The target was a bulb-type lectin domain-containing protein from Pseudomonas aeruginosa, possibly just one domain of it, and the binder was a nanobody.

Target sequence: MIPPGTVMPRGTVYVNGNYSFRFQTDGNLVVYDGSTPIYNAELDGKGGVKAQMQYDGNFVVYDVNDNAIWHTHTDGNQNAYMAFQPDGHLLIVKQDVIWARFGHQSTYWAPAKPGSPFFIPLGWLIPDSVSNWL

Starting nanobody: QVQLAETGGGLVQPGGARTLSCAASESVSSMDKMGWYRQAPGKPRELVAEITSDGKINYGDSLKGRFTISRDNAANTVNLQMNNLAPEDTALYYCNAGLKDEDPYYDYWGQGTQVTVSS

Predicted complex (target, then binder):
Amino acid sequence: MIPPGTVMPRGTVYVNGNYSFRFQTDGNLVVYDGSTPIYNAELDGKGGVKAQMQYDGNFVVYDVNDNAIWHTHTDGNQNAYMAFQPDGHLLIVKQDVIWARFGHQSTYWAPAKPGSPFFIPLGWLIPDSVSNWL
Amino acid sequence: QVQLAETGGGLVQPGGARTLSCAASESVSSMDKMGWYRQAPGKPRELVAEITSDGKINYGDSLKGRFTISRDNAANTVNLQMNNLAPEDTALYYCNAGLKDEDPYYDYWGQGTQVTVSS
């Protein structure tokens, strides 16, 4: 999980299983399966100096002058996060609260919705592999 | 296939020094780049230092000139000299090598060697 507010300078690497997601020293974004590249954003040599998962839900590569040179076009999704999965998928994920317990002292409350036995606290992140408990 | 093997990790006192060595199954002078990355628990791997085939060296942003990378062609190793170590330097240190063979660009990692700086 790569939460909003995360900044990746050049040379940052996320690993999950046999897969890696790199913001390389050449400014490129690449996903590798072991040693073999399987995704390439074609940003090498274009001047990117940081990649950022933003609070607006966009993931953006910026140059030294803070110009956006590449992005996922996922702005407008407040507090979305990036997920780098064990199978090499790279996702931007947004959560919606569809049911909350009412009448308990908690940091989040809303009227309970019929048919949902589960509450997900505000700001709690769910891995993609557990979708069945919603 | 390029295999990389790290040595030189272990327990170090604060302010101490240590040299990490990475041996490669191919000639280190034939790699497009070789370098060192580190990973502390709960964090991504970060660049420590890399050296390209033309001798250009890139250092990670937070290292403040305490670390020096060198290539030793006679020993067929890439070495990381670490000085003035602090608890923040505690991490698993990985050797990395990149080799461009036409297309695609290949990326190889060692298994890592642990450096622990006690407080």

The site lay mostly on strands, taking in the target's Gly11 to Val15, Arg22, Tyr32 and Pro37, with Thr25 and Ser35 in loops. The nanobody's framework covered the Gly11 to Val15 stretch, its CDR2 met Thr25, and its CDR3 lay against the rest. Numbering is sequential along each chain, with no antibody scheme.

Nothing was measured in the lab: every structure and outcome was computed. Each round made swaps in the baseline, the best nanobody up to that point.

## Round 1: position 105

In CDR3, tyrosine 105 was swapped to phenylalanine. The tyrosine had only grazed the target's Tyr32 and Pro37. The variant was predicted to bind more tightly and became the baseline. Phe105 made a backbone hydrogen bond to target Tyr32, and Pro104 packed on target Val30, although Asp103 came near the like-charged target Asp44. Losing the hydroxyl perhaps let the loop settle differently.

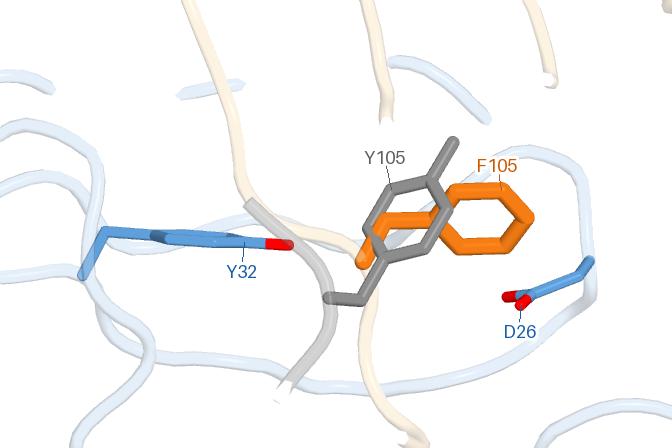
Tyrosine 105 to phenylalanine near target Asp26 and Tyr32, with the old side chain gray, the new one orange and target residues blue. Only one of the repeated predictions is pictured each time, with dashes for its possible hydrogen bonds; the description keeps to bonds found in a majority of the models.

## Round 2: positions 58 and 105

Asparagine 58 to tyrosine, in CDR2, came with phenylalanine 105 to lysine. Asn58 had brushed target Thr25, and Phe105 had its backbone bond to target Tyr32. Together the swaps appeared to favor predicted binding, and both were kept.

Tyr58 packed on target Thr25 and Tyr106 on target Ser35, while Lys105 made little contact. Asp103 left target Asp44, and Pro104 lost target Val30 and Asn40. The new packing or the eased repulsion could have helped, but the swaps' shares could not be separated here.

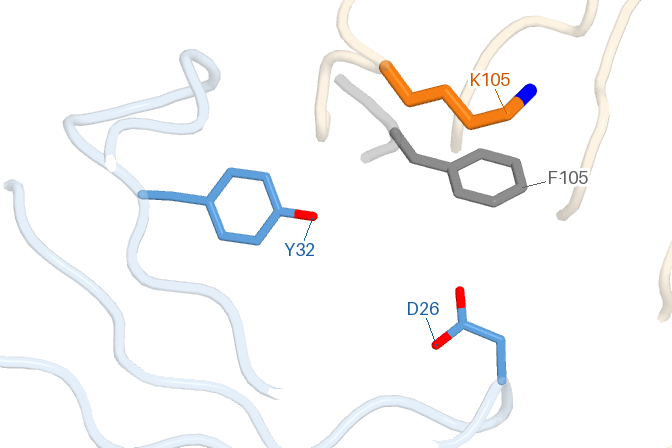
Phenylalanine 105 to lysine, with target Asp26 and Tyr32.

## Round 3: positions 33 and 104

Lysine 33 to serine, in CDR1, was paired with proline 104 to isoleucine, in CDR3. Lys33 had sat near target Arg22, positive beside positive, and Pro104 had rested on target Pro37. The model suggested the pair might well bind more avidly, and it became the baseline.

Ser33 made no steady contact, Ile104 still packed on target Pro37, and Asp107 added packing to its salt bridge with target Arg22. Relief of the repulsion was a plausible reason, though the isoleucine may also have contributed.

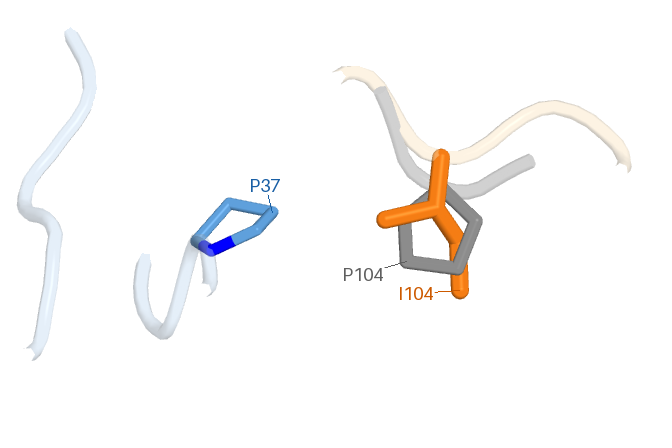
Proline 104 to isoleucine, with target Pro37.

## Round 4: positions 96 and 104

Both swaps were in CDR3: asparagine 96 to tryptophan and isoleucine 104 to leucine. In the baseline, Asn96 hydrogen-bonded to target Arg22 and Ile104 lay on target Pro37. Predicted binding was far looser, and the pair was dropped. No reliable complex emerged. A bulky indole could hardly replace a small amide beside the arginine, but the leucine's part was unknown.

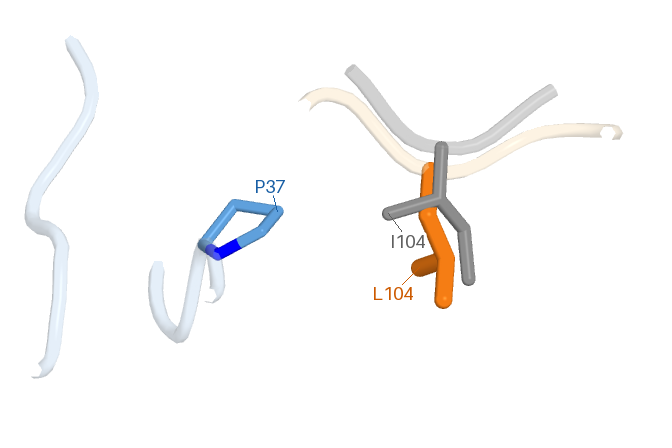
Isoleucine 104 to leucine, laid onto the earlier pose, with target Pro37.

## Round 5: positions 32 and 105

Aspartate 32 to asparagine, in CDR1, accompanied lysine 105 to tyrosine. Asp32 had no steady contact, and Lys105 skimmed target Tyr32, Ser35 and Pro37. Together they appeared to disfavor modelled binding strongly, and neither was kept.

The nanobody took a different pose. Asn32 stayed clear, while Tyr105 packed on target Gln24, Thr25 and Asp26, with a hydrogen bond to Thr25 and a backbone bond to the target's Tyr32. These gains may have cost the better overall fit.

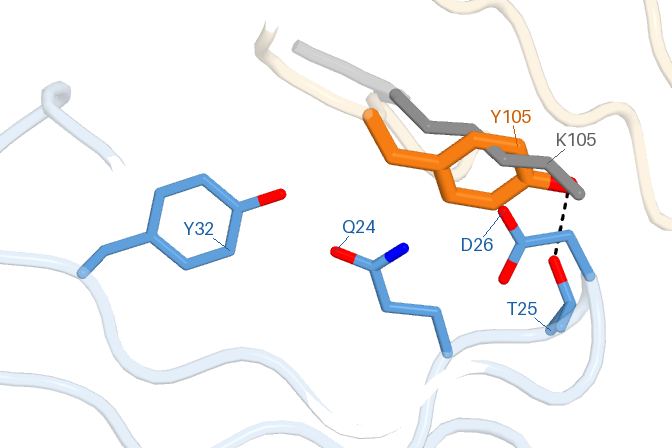
Lysine 105 to tyrosine, the old binder laid onto the new pose, with target Gln24, Thr25, Asp26 and Tyr32.

## Round 6: position 96

Asparagine 96 to leucine replaced a hydrogen-bond partner of target Arg22. With it, the nanobody was expected to bind far less avidly, so the baseline stood. The model could not place the variant with confidence. Leucine is close to asparagine in size but has no side-chain acceptor, which pointed to the lost polar contact.

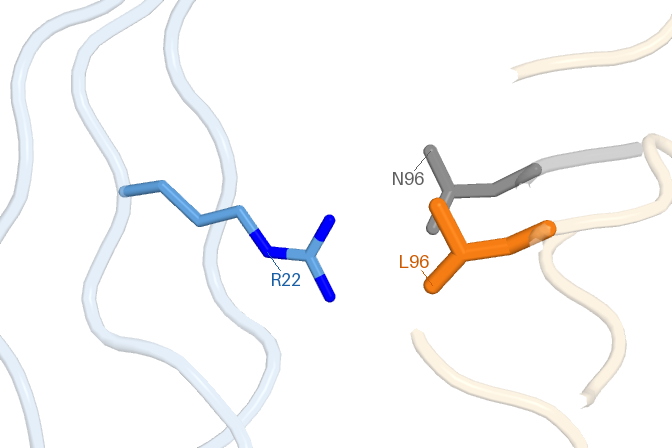
Asparagine 96 to leucine, with target Arg22.

## Round 7: position 108

In CDR3, tyrosine 108 was swapped to histidine. The tyrosine had packed on target Ser35. Predicted binding was about on par with the baseline, which stayed. His108 only brushed the serine, and Asp107 lost its packing on target Arg22, so neither piece of packing seemed to carry much weight.

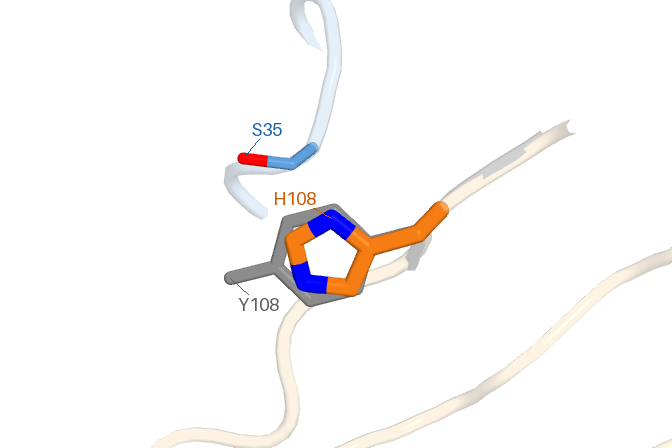
Tyrosine 108 to histidine, with target Ser35.

## Round 8: positions 102 and 105

Glutamate 102 to glycine, in CDR3, was combined with lysine 105 to tyrosine. Glu102 had no lasting contact, and Lys105 only light ones. The combination appeared to disfavor computed binding heavily and was discarded. Gly102 made no steady contact either, and the pose shifted, with Tyr105 on target Gln24 to Asp26 and hydrogen-bonded to Thr25. The echo of round 5 cast suspicion on the tyrosine.

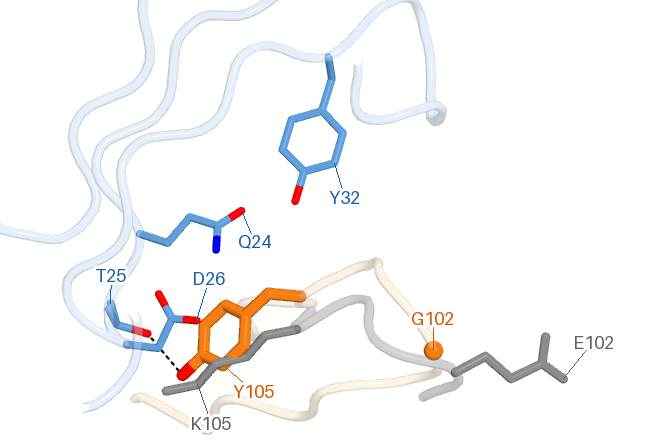
Lysine 105 to tyrosine and glutamate 102 to glycine, the old binder laid onto the new pose, with target Gln24, Thr25, Asp26 and Tyr32.

## Round 9: position 96

Asparagine 96 to threonine put a hydroxyl where an amide had bonded to target Arg22. The model indicated much less avid binding, and Asn96 stayed. There was no trustworthy pose. Polarity alone was apparently not enough: the shorter, branched threonine probably could not put an oxygen where asparagine did.

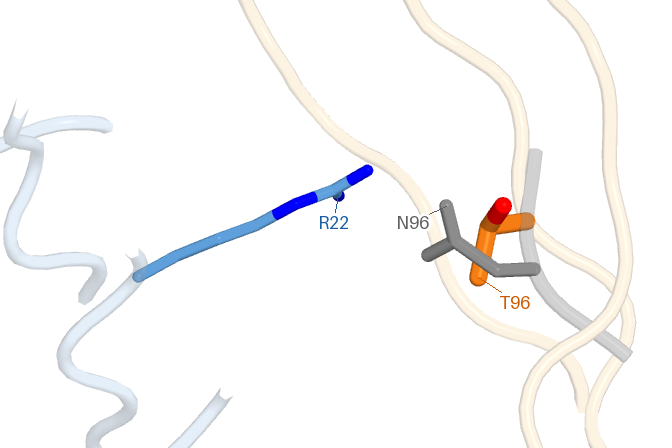
Asparagine 96 to threonine, with target Arg22.

## Round 10: positions 52 and 99

Threonine 52 to tyrosine, in CDR2, came with leucine 99 to phenylalanine, in CDR3. Neither old residue had touched the target steadily. The variant was predicted to be far looser and was set aside. It had no convincing pose, and the contacts offered no explanation, though either ring might have crowded the interface or disturbed its own loop.

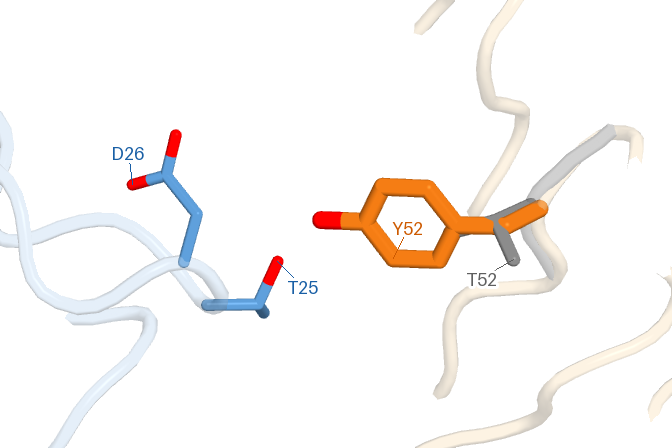
Threonine 52 to tyrosine, laid onto the earlier pose, with target Thr25 and Asp26.

## Round 11: position 58

Tyrosine 58 to asparagine restored the starting residue in place of a ring that packed on target Thr25. Taken on its own, it appeared to disfavor predicted binding strongly, and Tyr58 was retained. The model no longer settled on a complex. This isolated one swap from round 2 and suggested that the baseline relied on the ring covering that threonine.

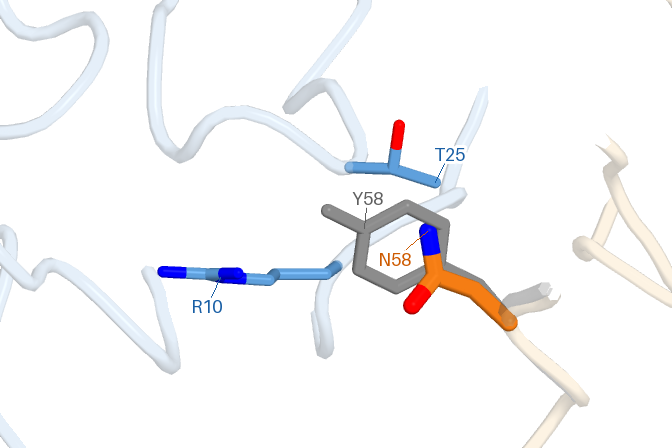
Tyrosine 58 to asparagine, laid onto the earlier pose, with target Arg10 and Thr25.

## Round 12: positions 96 and 106

Asparagine 96 to arginine was paired with tyrosine 106 to phenylalanine, in CDR3. Asn96 had bonded to target Arg22, while Tyr106 by now only grazed target Ser35 and Thr36. With these, the nanobody was expected to bind far less avidly, and both were dropped. No dependable pose was found. Arg96 was the likelier cause, since it would replace an acceptor with a positive charge facing another arginine.

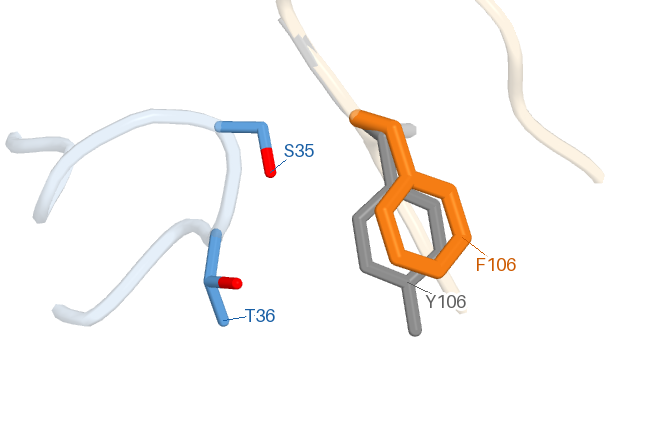
Tyrosine 106 to phenylalanine, laid onto the earlier pose, with target Ser35 and Thr36.

## Round 13: position 108

Tyrosine 108 to asparagine removed the ring lying on target Ser35. Modelled binding was roughly level with the baseline, which was kept. Asn108 made slight contact with the serine, and the nanobody's Gln1 gained a hydrogen bond to it. As with histidine, a smaller polar residue seemed to serve.

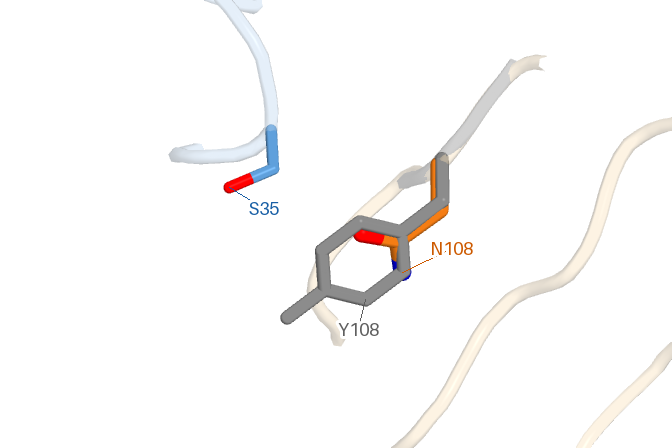
Tyrosine 108 to asparagine, with target Ser35.

## Round 14: position 105

Lysine 105 to tryptophan replaced a residue in glancing contact with target Tyr32, Ser35 and Pro37. On its own, it appeared to disfavor computed binding sharply and was not adopted. In an altered pose, Trp105 packed on target Gln24 to Asp26, bonding to Thr25 and, through backbone, to the target's Tyr32. A large ring with a hydrogen-bond donor seemed to draw the nanobody into a poorer arrangement.

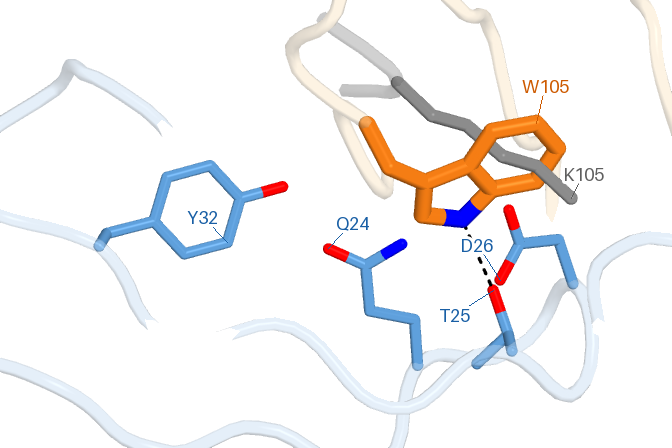
Lysine 105 to tryptophan, the old binder laid onto the new pose, with target Gln24, Thr25, Asp26 and Tyr32.

## Round 15: position 105

Lysine 105 to tyrosine was now made alone, again replacing those light contacts. The prediction was for much less avid binding, and Lys105 stayed. The pose moved, with Tyr105 on target Gln24 to Asp26, hydrogen-bonded to Thr25 and the Asp26 backbone.

The tyrosine was thus sufficient to account for rounds 5 and 8. Yet the starting nanobody had carried Tyr105 without this packing, so its effect probably depended on the swaps since made at 33, 58 or 104.

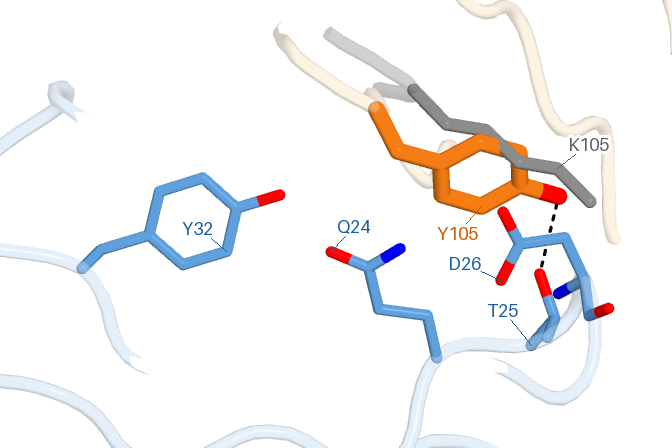
Lysine 105 to tyrosine alone, the old binder laid onto the new pose, with target Gln24, Thr25, Asp26 and Tyr32.

## Round 16: positions 58 and 106

Tyrosine 58 to phenylalanine came with tyrosine 106 to phenylalanine. The first had packed on target Thr25, and the second had brushed target Ser35 and Thr36. Predicted binding was about equal to the baseline's, so neither was carried forward. Phe58 still covered target Thr25, and Phe106 packed on target Thr36. Both hydroxyls looked dispensable, which also strengthened the case against Arg96 in round 12.

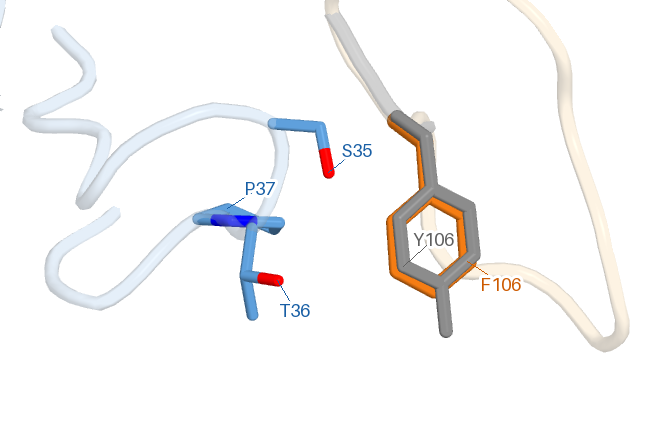
Tyrosine 106 to phenylalanine, with target Ser35, Thr36 and Pro37.

## Round 17: positions 28 and 105

Valine 28 to isoleucine, in CDR1, joined lysine 105 to tyrosine. Val28 had no steady contact, and Lys105 very little. Together they appeared to disfavor modelled binding strongly, and the baseline held. Ile28 stayed off the target, while the pose changed and Tyr105 repeated its round 15 contacts. The tyrosine alone could explain the result.

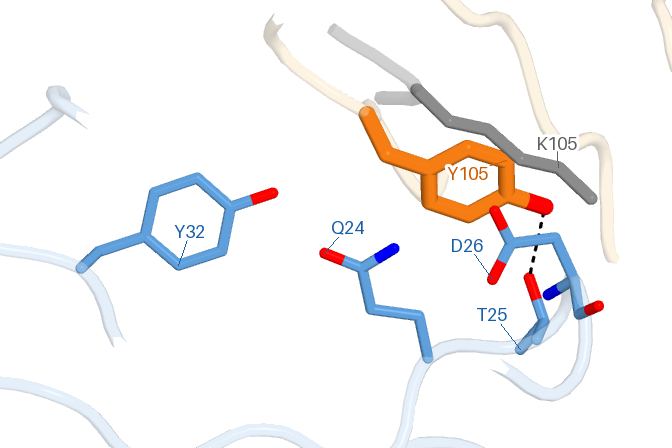
Lysine 105 to tyrosine, the old binder laid onto the new pose, beside target Gln24, Thr25, Asp26 and Tyr32.

## Round 18: positions 50 and 104

Glutamate 50 to leucine, in CDR2, was paired with isoleucine 104 to aspartate. Glu50 had packed on and hydrogen-bonded to target Thr25, and Ile104 had packed on target Pro37. With both, the nanobody was predicted to bind far less avidly, and neither was kept. The model found no credible pose. One swap removed a hydrogen-bond acceptor and the other put a charge by a nonpolar ring, so either could have been responsible.

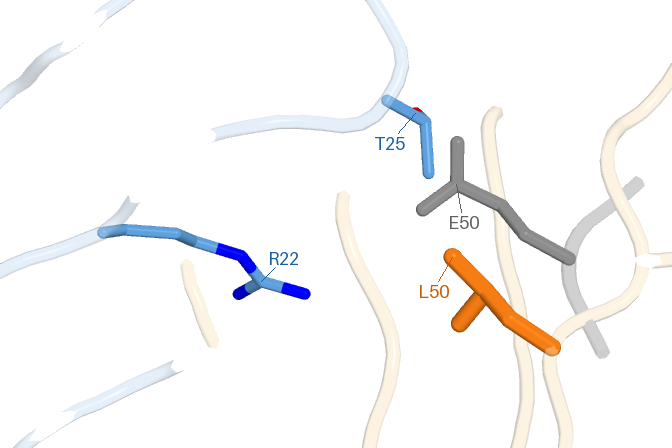
Glutamate 50 to leucine, with target Arg22 and Thr25.

## The best design

The best design was the round 3 baseline, differing from the start by lysine 33 to serine, asparagine 58 to tyrosine, proline 104 to isoleucine and tyrosine 105 to lysine. Its interface was modelled with confidence, and it was predicted to bind far better than the starting nanobody.

Final nanobody: QVQLAETGGGLVQPGGARTLSCAASESVSSMDSMGWYRQAPGKPRELVAEITSDGKIYYGDSLKGRFTISRDNAANTVNLQMNNLAPEDTALYYCNAGLKDEDIKYDYWGQGTQVTVSS

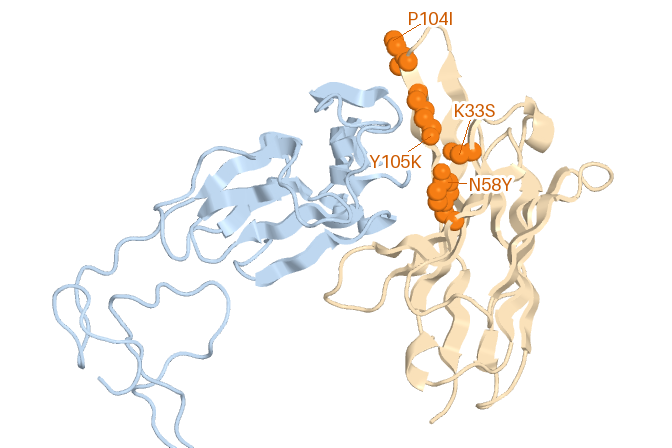
The whole final complex, with the target pale blue, the binder pale orange and the side chains that differ from the start as orange spheres.

## What the target wanted

The predictions favored oxygen-bearing partners around target Arg22: hydrogen bonds from the nanobody's Tyr37 and Asn96, and a salt bridge from Asp107. Of these only Asn96 was varied, and no replacement tried was tolerated. At target Thr25 they favored an aromatic ring at 58, tyrosine or apparently phenylalanine, beside the hydrogen bond from Glu50. Nonpolar Ile104 covered target Pro37, though neither 50 nor 104 was varied alone.

The framework's Tyr37, Pro44, Arg45, Leu47 and Trp109 held the target's Gly11 to Val15 stretch through packing and, at 45 and 47, backbone hydrogen bonds, but went untested. Position 108, and probably 106, allowed some freedom.

The predictions argued against tyrosine or tryptophan at 105 in this design, where a lightly touching lysine did far better despite fewer contacts. Less firmly, since these swaps came in pairs, they argued against adding rings at 52 and 99 together, and against a positive charge at 33 or 96, near target Arg22.